# Nanobody design against a Leptospira DUF1508 domain-containing protein

Target sequence: MDLDIGRYKNINYTLNIHQVEGGAMYWFVVERYNSKKIYYSRGEKKKGEIIRELKIECEEYIDGELLKKVNEKSKEV

Starting nanobody, numbered sequentially along the chain: QVKLEESGGGLVQAGGSLRLSCAASERLSGEYDMAWFRQAPGAEREFVAVISDDGGTTYYADSVKGRFTISRDNAKVTVYLQMNNLKREDTAVYFCAVFVYRVTGGRTTWRDYWGQGTQVTVSS

Computed backbone of the complex, before any changes:
Amino acid sequence: MDLDIGRYKNINYTLNIHQVEGGAMYWFVVERYNSKKIYYSRGEKKKGEIIRELKIECEEYIDGELLKKVNEKSKEV
Amino acid sequence: QVKLEESGGGLVQAGGSLRLSCAASERLSGEYDMAWFRQAPGAEREFVAVISDDGGTTYYADSVKGRFTISRDNAKVTVYLQMNNLKREDTAVYFCAVFVYRVTGGRTTWRDYWGQGTQVTVSS
Repeated sequence: MDLDIGRYKNINYTLNIHQVEGGAMYWFVVERYNSKKIYYSRGEKKKGEIIRELKIECEEYIDGELLKKVNEKSKEV
Repeated sequence: QVKLEESGGGLVQAGGSLRLSCAASERLSGEYDMAWFRQAPGAEREFVAVISDDGGTTYYADSVKGRFTISRDNAKVTVYLQMNNLKREDTAVYFCAVFVYRVTGGRTTWRDYWGQGTQVTVSS
């Protein structure tokens, strides 16, 4: 199930959830990097809190990848 | 149809160790994560551990961090759970799960497979 589709510093990403018995898994996918980060919740944190944390982690990941590609500073679409 | 078979459960004294295994009946196409859940009598099923399809990312429930280790063998489509320093509260039926997913155009679709469970009993 898709949670959100967003853009940060001209890089597209999605935030995702998969609910199962016993909890839910959350992750992000960043365009071109095909990255994934899994979070699990048993209900201790609210869904909104997890999504905010996931978005922060996603943006930090994007910042890290852009820093690695300094010589390729992209003005691409 | 894909079937998951857990093994390695049993009776163990507190402080002991046990290793669970779960094998898929056939190769899975696509990307998939493998996980362990458990359910104690009268309780809801709860997450224990998950390992990503490439093995590079693992997550653990707080109650098992430092004691349990999840690993996988992709050639055998098998997931393992090494359980150390077992406690009475670890007593449960342990279920293997495989979450097959596909990301297309920013959308994710899922297919979930569950094993039948293996009993782990920790005695004092």

None of these binders was made or assayed, so all structures and binding effects are predictions.

## Trial 1: Y59Q and R107S

Y59Q replaced a CDR2 tyrosine that lay against target Y39, and R107S a CDR3 arginine with no stable target contact. Calculations indicated that the pair disfavored complex formation relative to the starting design. No reliable pose emerged. Lost aromatic packing is a plausible cause, but the changes were not separated.

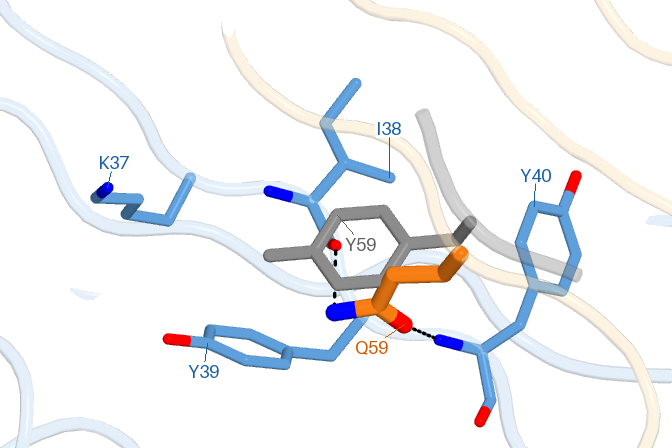
Y59Q near target K37, I38, Y39 and Y40, with the old side chain gray, the new one orange and target residues blue. Here and below, any dashes link polar atoms that lie close in one sampled model; the discussion ignores those that don't recur across predictions.

## Trial 2: T108R

In CDR3, T108 hydrogen-bonded to target N16 and rested on W27. The T108R variant was predicted to associate less readily than the starting design. It could not be placed with confidence, perhaps because a long, charged side chain fits poorly where a short hydroxyl group reached N16.

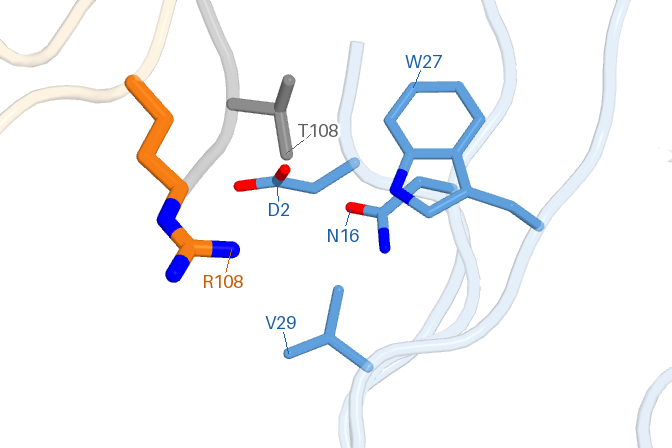
T108R laid onto the earlier pose, with target D2, N16, W27 and V29.

## Trial 3: T57S

T57 in CDR2 only grazed target K36. With T57S, the binder ended up with far better predicted binding, and this became the best design so far.

S57 packed against target K37 and hydrogen-bonded to the backbone of I38. Binder D33 and V50 also gained contact with I38, and F37 with target E21, although binder R45 lost its salt bridge to E21. Removing the threonine methyl probably let the hydroxyl approach the target strand.

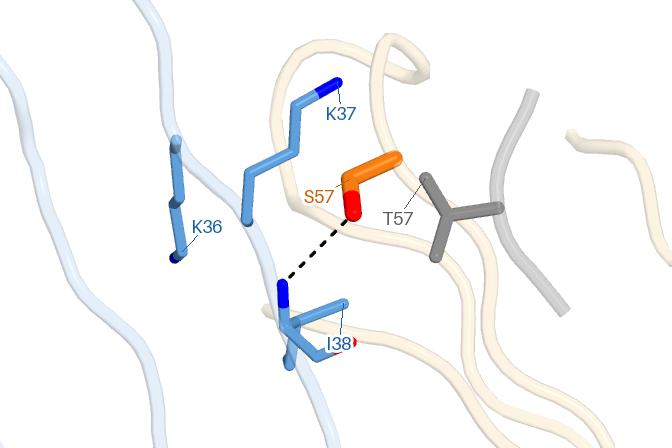
T57S beside target K36, K37 and I38.

## Trial 4: V50M and F99Y

V50 in CDR2 touched target I38, while F99 in CDR3 lay on target H18, V20 and M25. Evaluated together, V50M and F99Y gave a far looser predicted binder than the best design so far. The pose was uncertain. Both changes enlarged side chains already in contact, so either may have caused crowding.

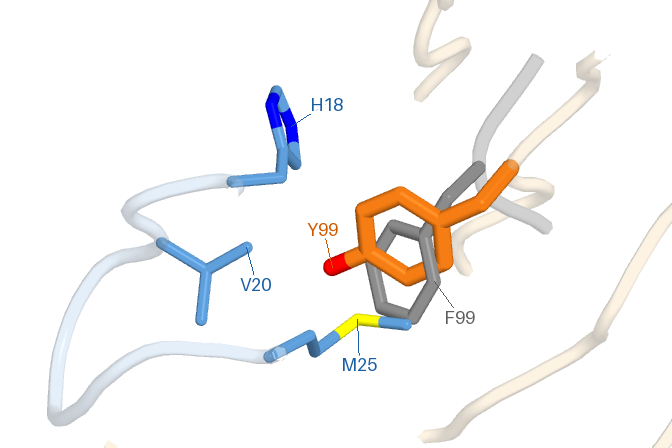
F99Y with target H18, V20 and M25.

## Trial 5: S52R

S52 in CDR2 sat against target K36. Modeling suggested that S52R greatly loosened binding compared with the best design so far. No dependable pose was found. Arginine would bring bulk and positive charge next to the lysine, and both are likely to be unwelcome.

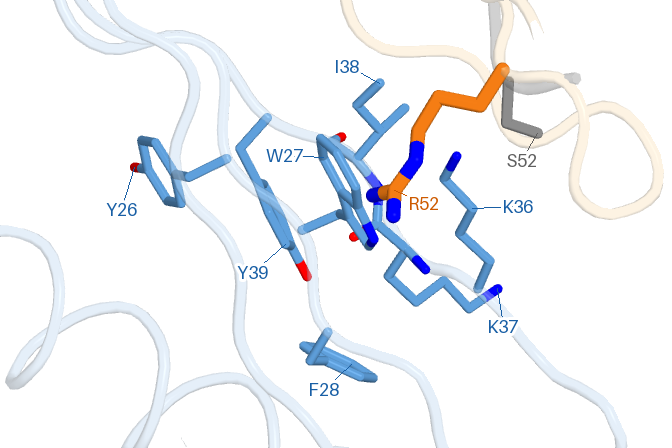
S52R laid onto the earlier pose, with target Y26, W27, F28 and K36 to Y39.

## Trial 6: S57W and Y59H

Binder S57 contacted target K37 and the I38 backbone, and Y59 by now touched target Y39 and Y40. Calculations indicated that S57W with Y59H strongly disfavored complex formation. The variant had no well-defined pose. Tryptophan lacks the serine hydroxyl and histidine offers less packing surface than tyrosine, so either could be responsible.

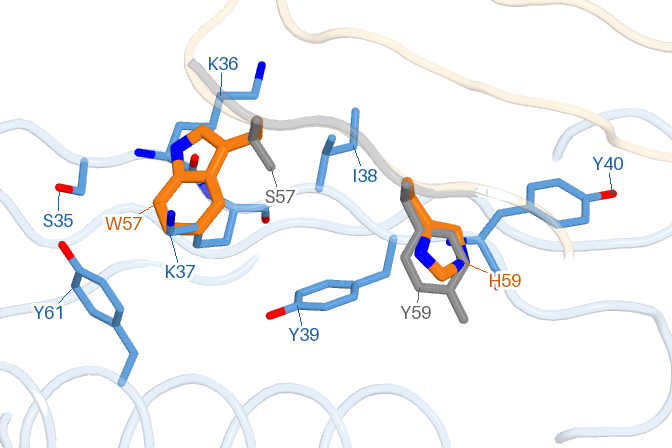
S57W and Y59H laid onto the earlier pose, with target S35 to Y40 and Y61.

## Trial 7: D53F

D53 in CDR2 formed a salt bridge with target K36. The D53F variant was predicted to associate much less readily than the best design so far. Its placement was unreliable, possibly because it both removed the lysine's charge partner and put a large nonpolar ring in a polar spot.

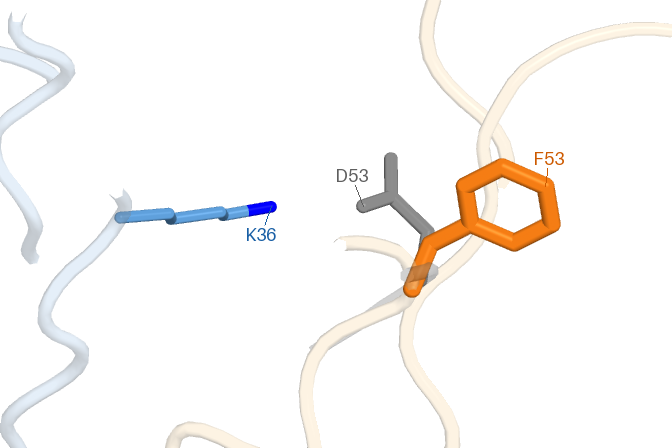
D53F next to target K36.

## Trial 8: D53N and G106L

D53N removed the charge that paired with target K36, and G106L added a side chain to a CDR3 glycine that brushed target L3. Predicted binding ended up about as good as before, and neither change was kept.

The pose shifted. N53 made no lasting contact, and binder D33 lost its hold on target K36 and I38. L106 packed against target N12, Y13, T14, V29, V30 and E31, with a backbone hydrogen bond to T14. This new patch may have offset the losses, along with a new like-charge approach between binder D62 and target E44.

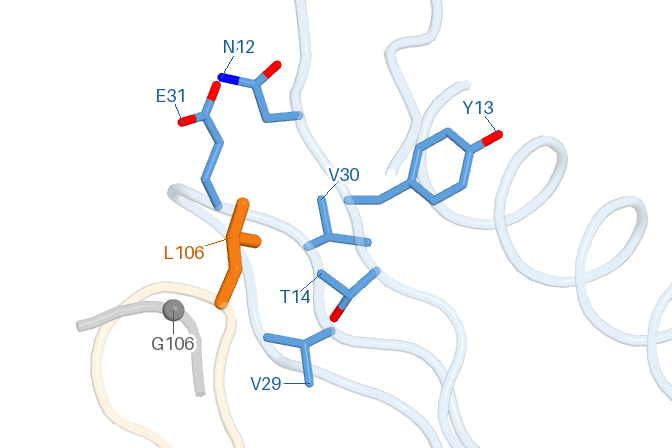
G106L with target N12 to T14 and V29 to E31, the old binder laid onto the new pose.

## Trial 9: S57R

S57R replaced the serine that touched target K37 and bonded to the I38 backbone. The result was a far looser predicted binder than the best design so far. No trustworthy pose was obtained. Arginine is probably too long for this close approach, and its charge would sit near target K36 and K37.

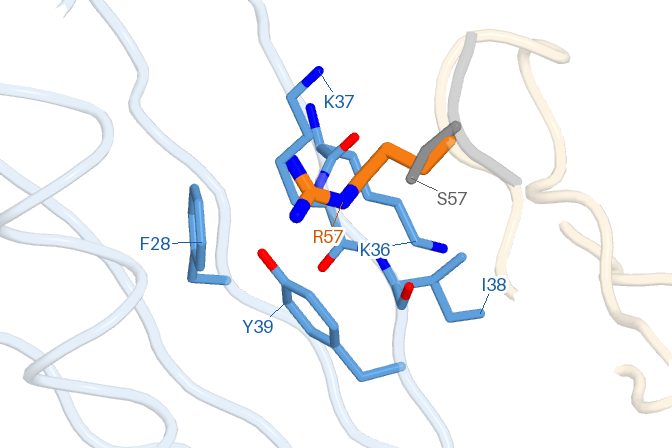
S57R laid onto the earlier pose, with target F28 and K36 to Y39.

## Trial 10: D33F

D33 in CDR1 touched target M25 and I38 and formed a salt bridge with K36. The modeled complex suggested that D33F tightened binding, making T57S with D33F the best design so far.

F33 contacted target M25, W27, K36 and I38, a largely nonpolar patch that likely suits a ring better than a carboxylate. Binder E31 took up a salt bridge with K36, which may have made the aspartate dispensable. Binder W110 lost contact with M25.

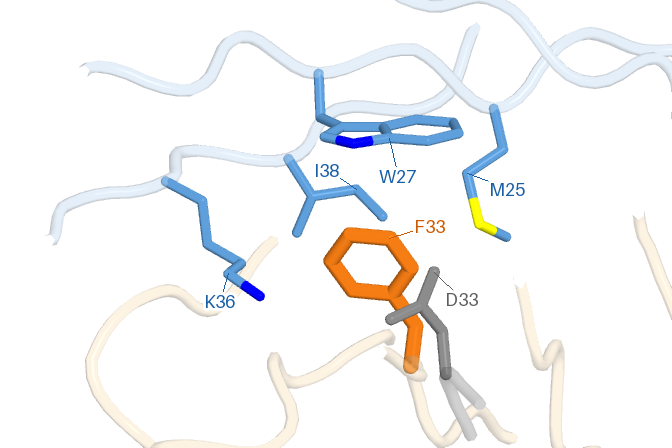
D33F among target M25, W27, K36 and I38.

## Trial 11: F33I and G56L

Binder F33 lay against target M25, W27, K36 and I38, while G56 in CDR2 only skimmed target K37. Calculations indicated that F33I with G56L disfavored complex formation relative to the best design so far.

I33 kept the other contacts but no longer reached K36, and L56 found no steady partner. Binder S52 also lost K36 packing, though D53 gained it. Reduced coverage of the lysine may have contributed.

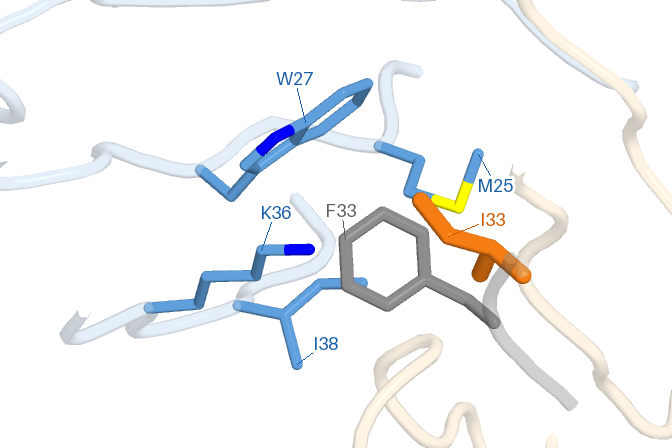
F33I with target M25, W27, K36 and I38.

## Trial 12: F33I

Here F33I alone replaced the ring that spanned target M25, W27, K36 and I38. This variant was predicted to associate less readily than the best design so far.

I33 again missed K36, and the salt bridge from binder E31 to K36 disappeared. F33I was thus enough to incur a cost without G56L. Hydrophobicity alone seems insufficient here, and the ring's reach probably matters.

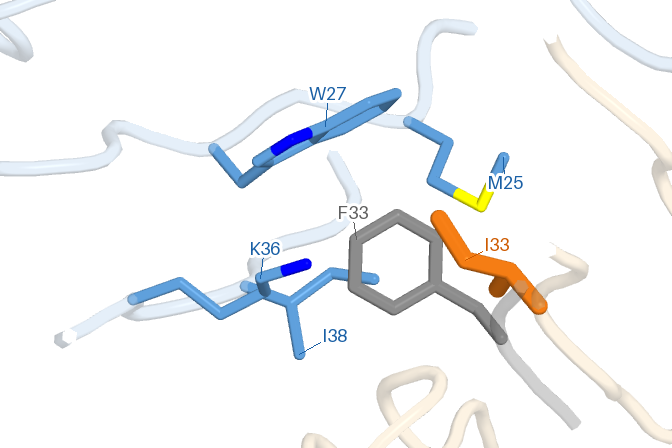
F33I on its own, beside target M25, W27, K36 and I38.

## Trial 13: S52G and G56K

Binder S52 rested on target K36, and G56 lightly touched target K37. With S52G and G56K, predicted binding ended up far worse than in the best design so far.

G52 only brushed target I38, and K56 had no stable contact. Binder S57 left K37, and its hydrogen bond moved from the I38 backbone to that of K36. This rearrangement, or added positive charge near the target lysines, could explain the drop.

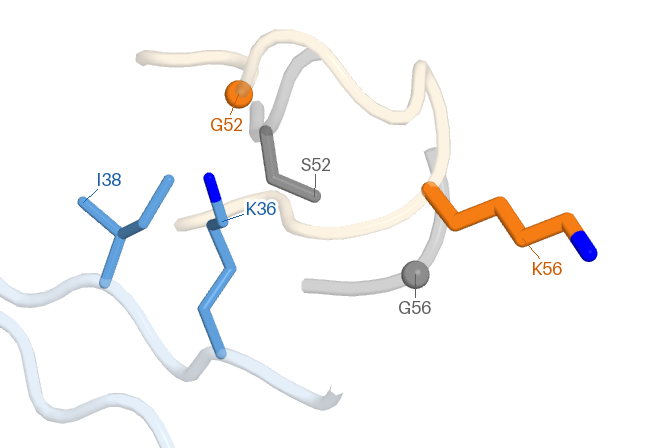
S52G and G56K with target K36 and I38.

## Trial 14: Y59G and F99W

Binder Y59 covered target Y39 and Y40, and F99 touched target V20 and M25. The combination of Y59G and F99W was predicted to be a much looser binder than the best design so far. It yielded no convincing pose. Lost packing at 59 and excess bulk at 99 are both possible causes.

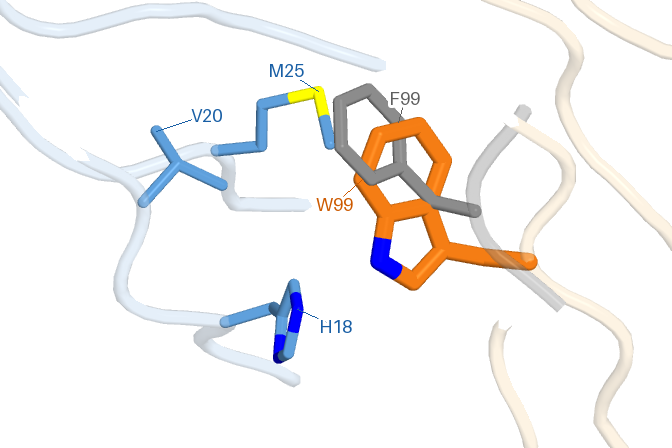
F99W with target H18, V20 and M25.

## Trial 15: S52G

S52G alone removed the binder side chain that lay against target K36. The modeled complex suggested looser binding than in the best design so far.

G52 scarcely touched target I38, and binder S57 again moved from K37 toward K36. Binder F33 lost packing on K36, and D112 on target H18. The serine may help hold CDR2 in position. The drop was smaller than in trial 13, suggesting that G56K had added its own cost.

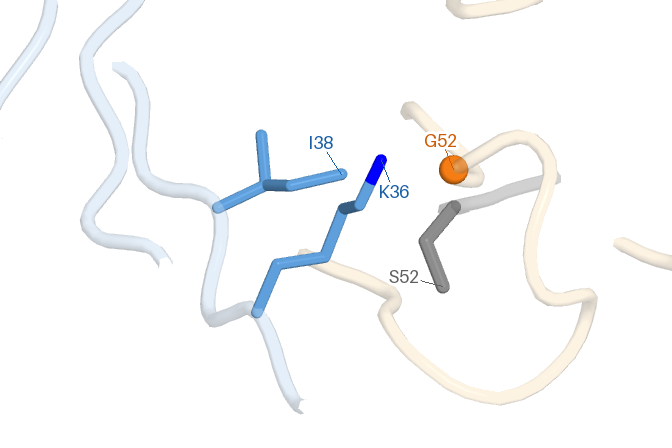
S52G near target K36 and I38.

## Trial 16: S57G

S57G removed the binder side chain that met target K37 and hydrogen-bonded to the I38 backbone. Calculations indicated that it strongly disfavored complex formation.

G57 made only glancing contact with target K36 and I38, and new packing of binder Y59 on I38 did not compensate. Together with the threonine and arginine results, this suggests that the position needs both small size and a hydroxyl.

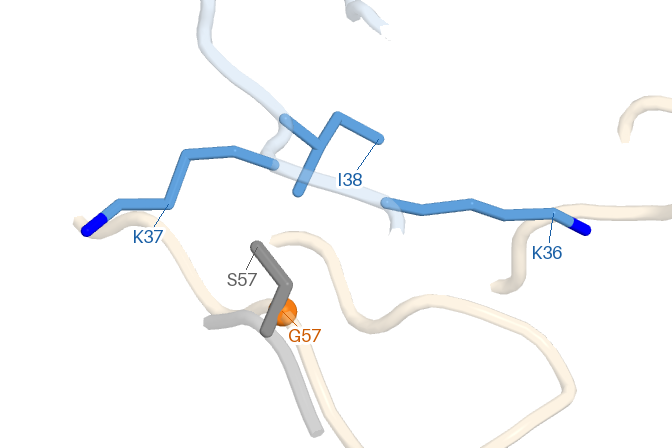
S57G with target K36, K37 and I38.

## Trial 17: V50F and V103F

Binder V50 now touched target M25 and I38, while V103 in CDR3 grazed target L3. The variant with V50F and V103F was predicted to associate far less readily than the best design so far. Its pose was unresolved. Crowding at 50 would fit trial 4, but neither trial isolated that position.

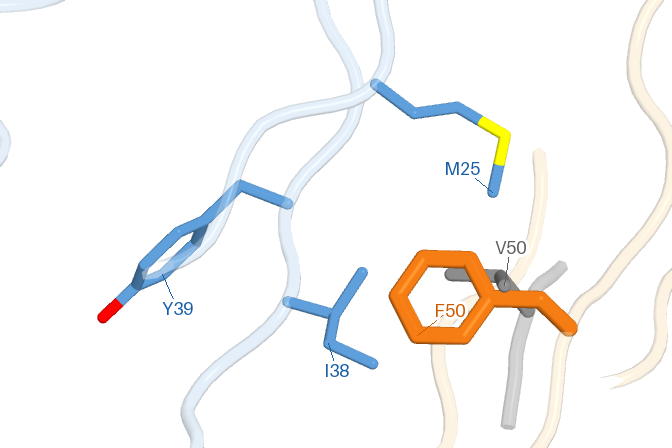
V50F with target M25, I38 and Y39.

## Trial 18: F99V and W110E

In CDR3, F99 lay on target V20 and M25, and W110 on target H18 and W27. With F99V and W110E, the binder ended up with better predicted binding. Both changes joined T57S and D33F in the best design so far.

V99 contacted target H18 and M25, and E110 touched H18. Binder F37 gained contact with M25 as F33 lost it. Binder G106 formed a backbone hydrogen bond with target L3, and R107 a salt bridge with target D2. Removing bulky rings may have let CDR3 settle against the target's N-terminus, though neither change can be credited alone.

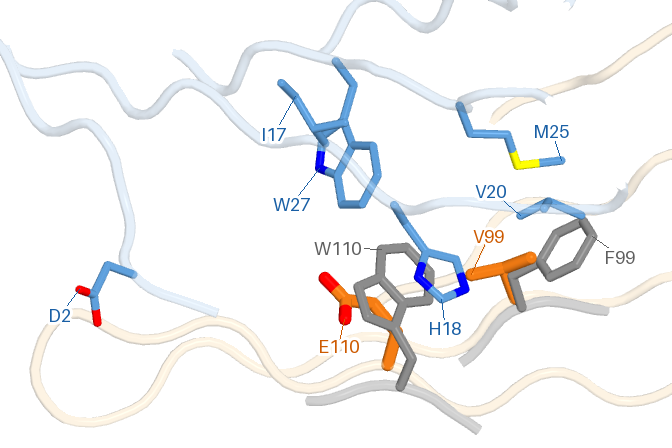
F99V and W110E with target D2, I17, H18, V20, M25 and W27.

## Trial 19: V103W

Binder V103 now packed against target L3. V103W gave a looser predicted binder than the best design so far.

W103 reached target L3, I5 and T14, but binder G106 lost its hydrogen bond to L3, and R107 lost target M1 and D2. The larger ring apparently gained packing at the expense of the loop's hold on the N-terminus.

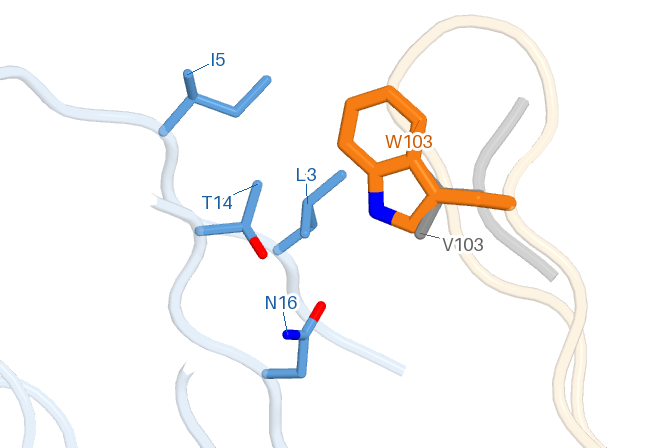
V103W with target L3, I5, T14 and N16.

## Final design

The best design overall carried D33F, T57S, F99V and W110E. It was predicted to bind far better than the starting nanobody, with moderate confidence in the modeled interface.

Final sequence: QVKLEESGGGLVQAGGSLRLSCAASERLSGEYFMAWFRQAPGAEREFVAVISDDGGSTYYADSVKGRFTISRDNAKVTVYLQMNNLKREDTAVYFCAVVVYRVTGGRTTERDYWGQGTQVTVSS

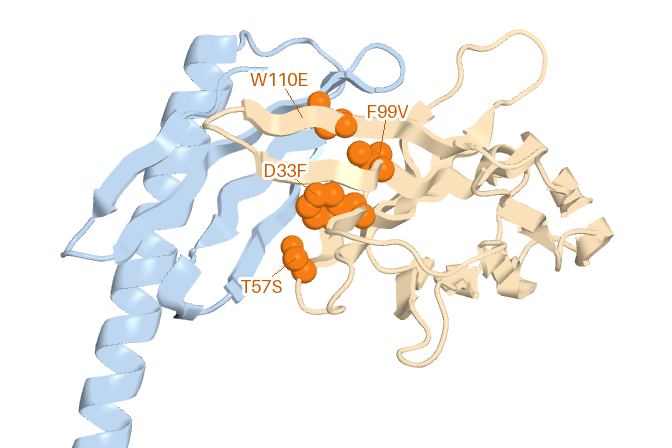
The final complex, with the target pale blue, the binder pale orange and side chains that differ from the start as orange spheres.

## What the target wants from a binder

Along the target strand from K36 to Y40, the predictions favor serine at binder 57 to hydrogen-bond to the I38 backbone, serine at 52 against K36, and phenylalanine at 33 across W27, K36 and I38. Binder E31 and D53 supplied negative charge for K36. Binder V50 touched I38, and Y59 covered Y39 and Y40, although these two were only changed alongside other positions. Framework F37, R45, F47 and W114 were never varied and extended the interface over target V20, E21, M25 and Y40.

In CDR3, the predictions favor V99 and E110 as a pair beside target H18, and a short polar T108 at target N16. A compact V103 appears to leave G106 and R107 free to engage the target's N-terminus.

The predictions argue against arginine at binder 52, 57 or 108, glycine at 52 or 57, isoleucine at 33, phenylalanine at 53 and tryptophan at 103. Enlarging 50 or 99 also fared poorly, though only in combinations. Added bulk improved the prediction only at 33, where it met a largely nonpolar patch.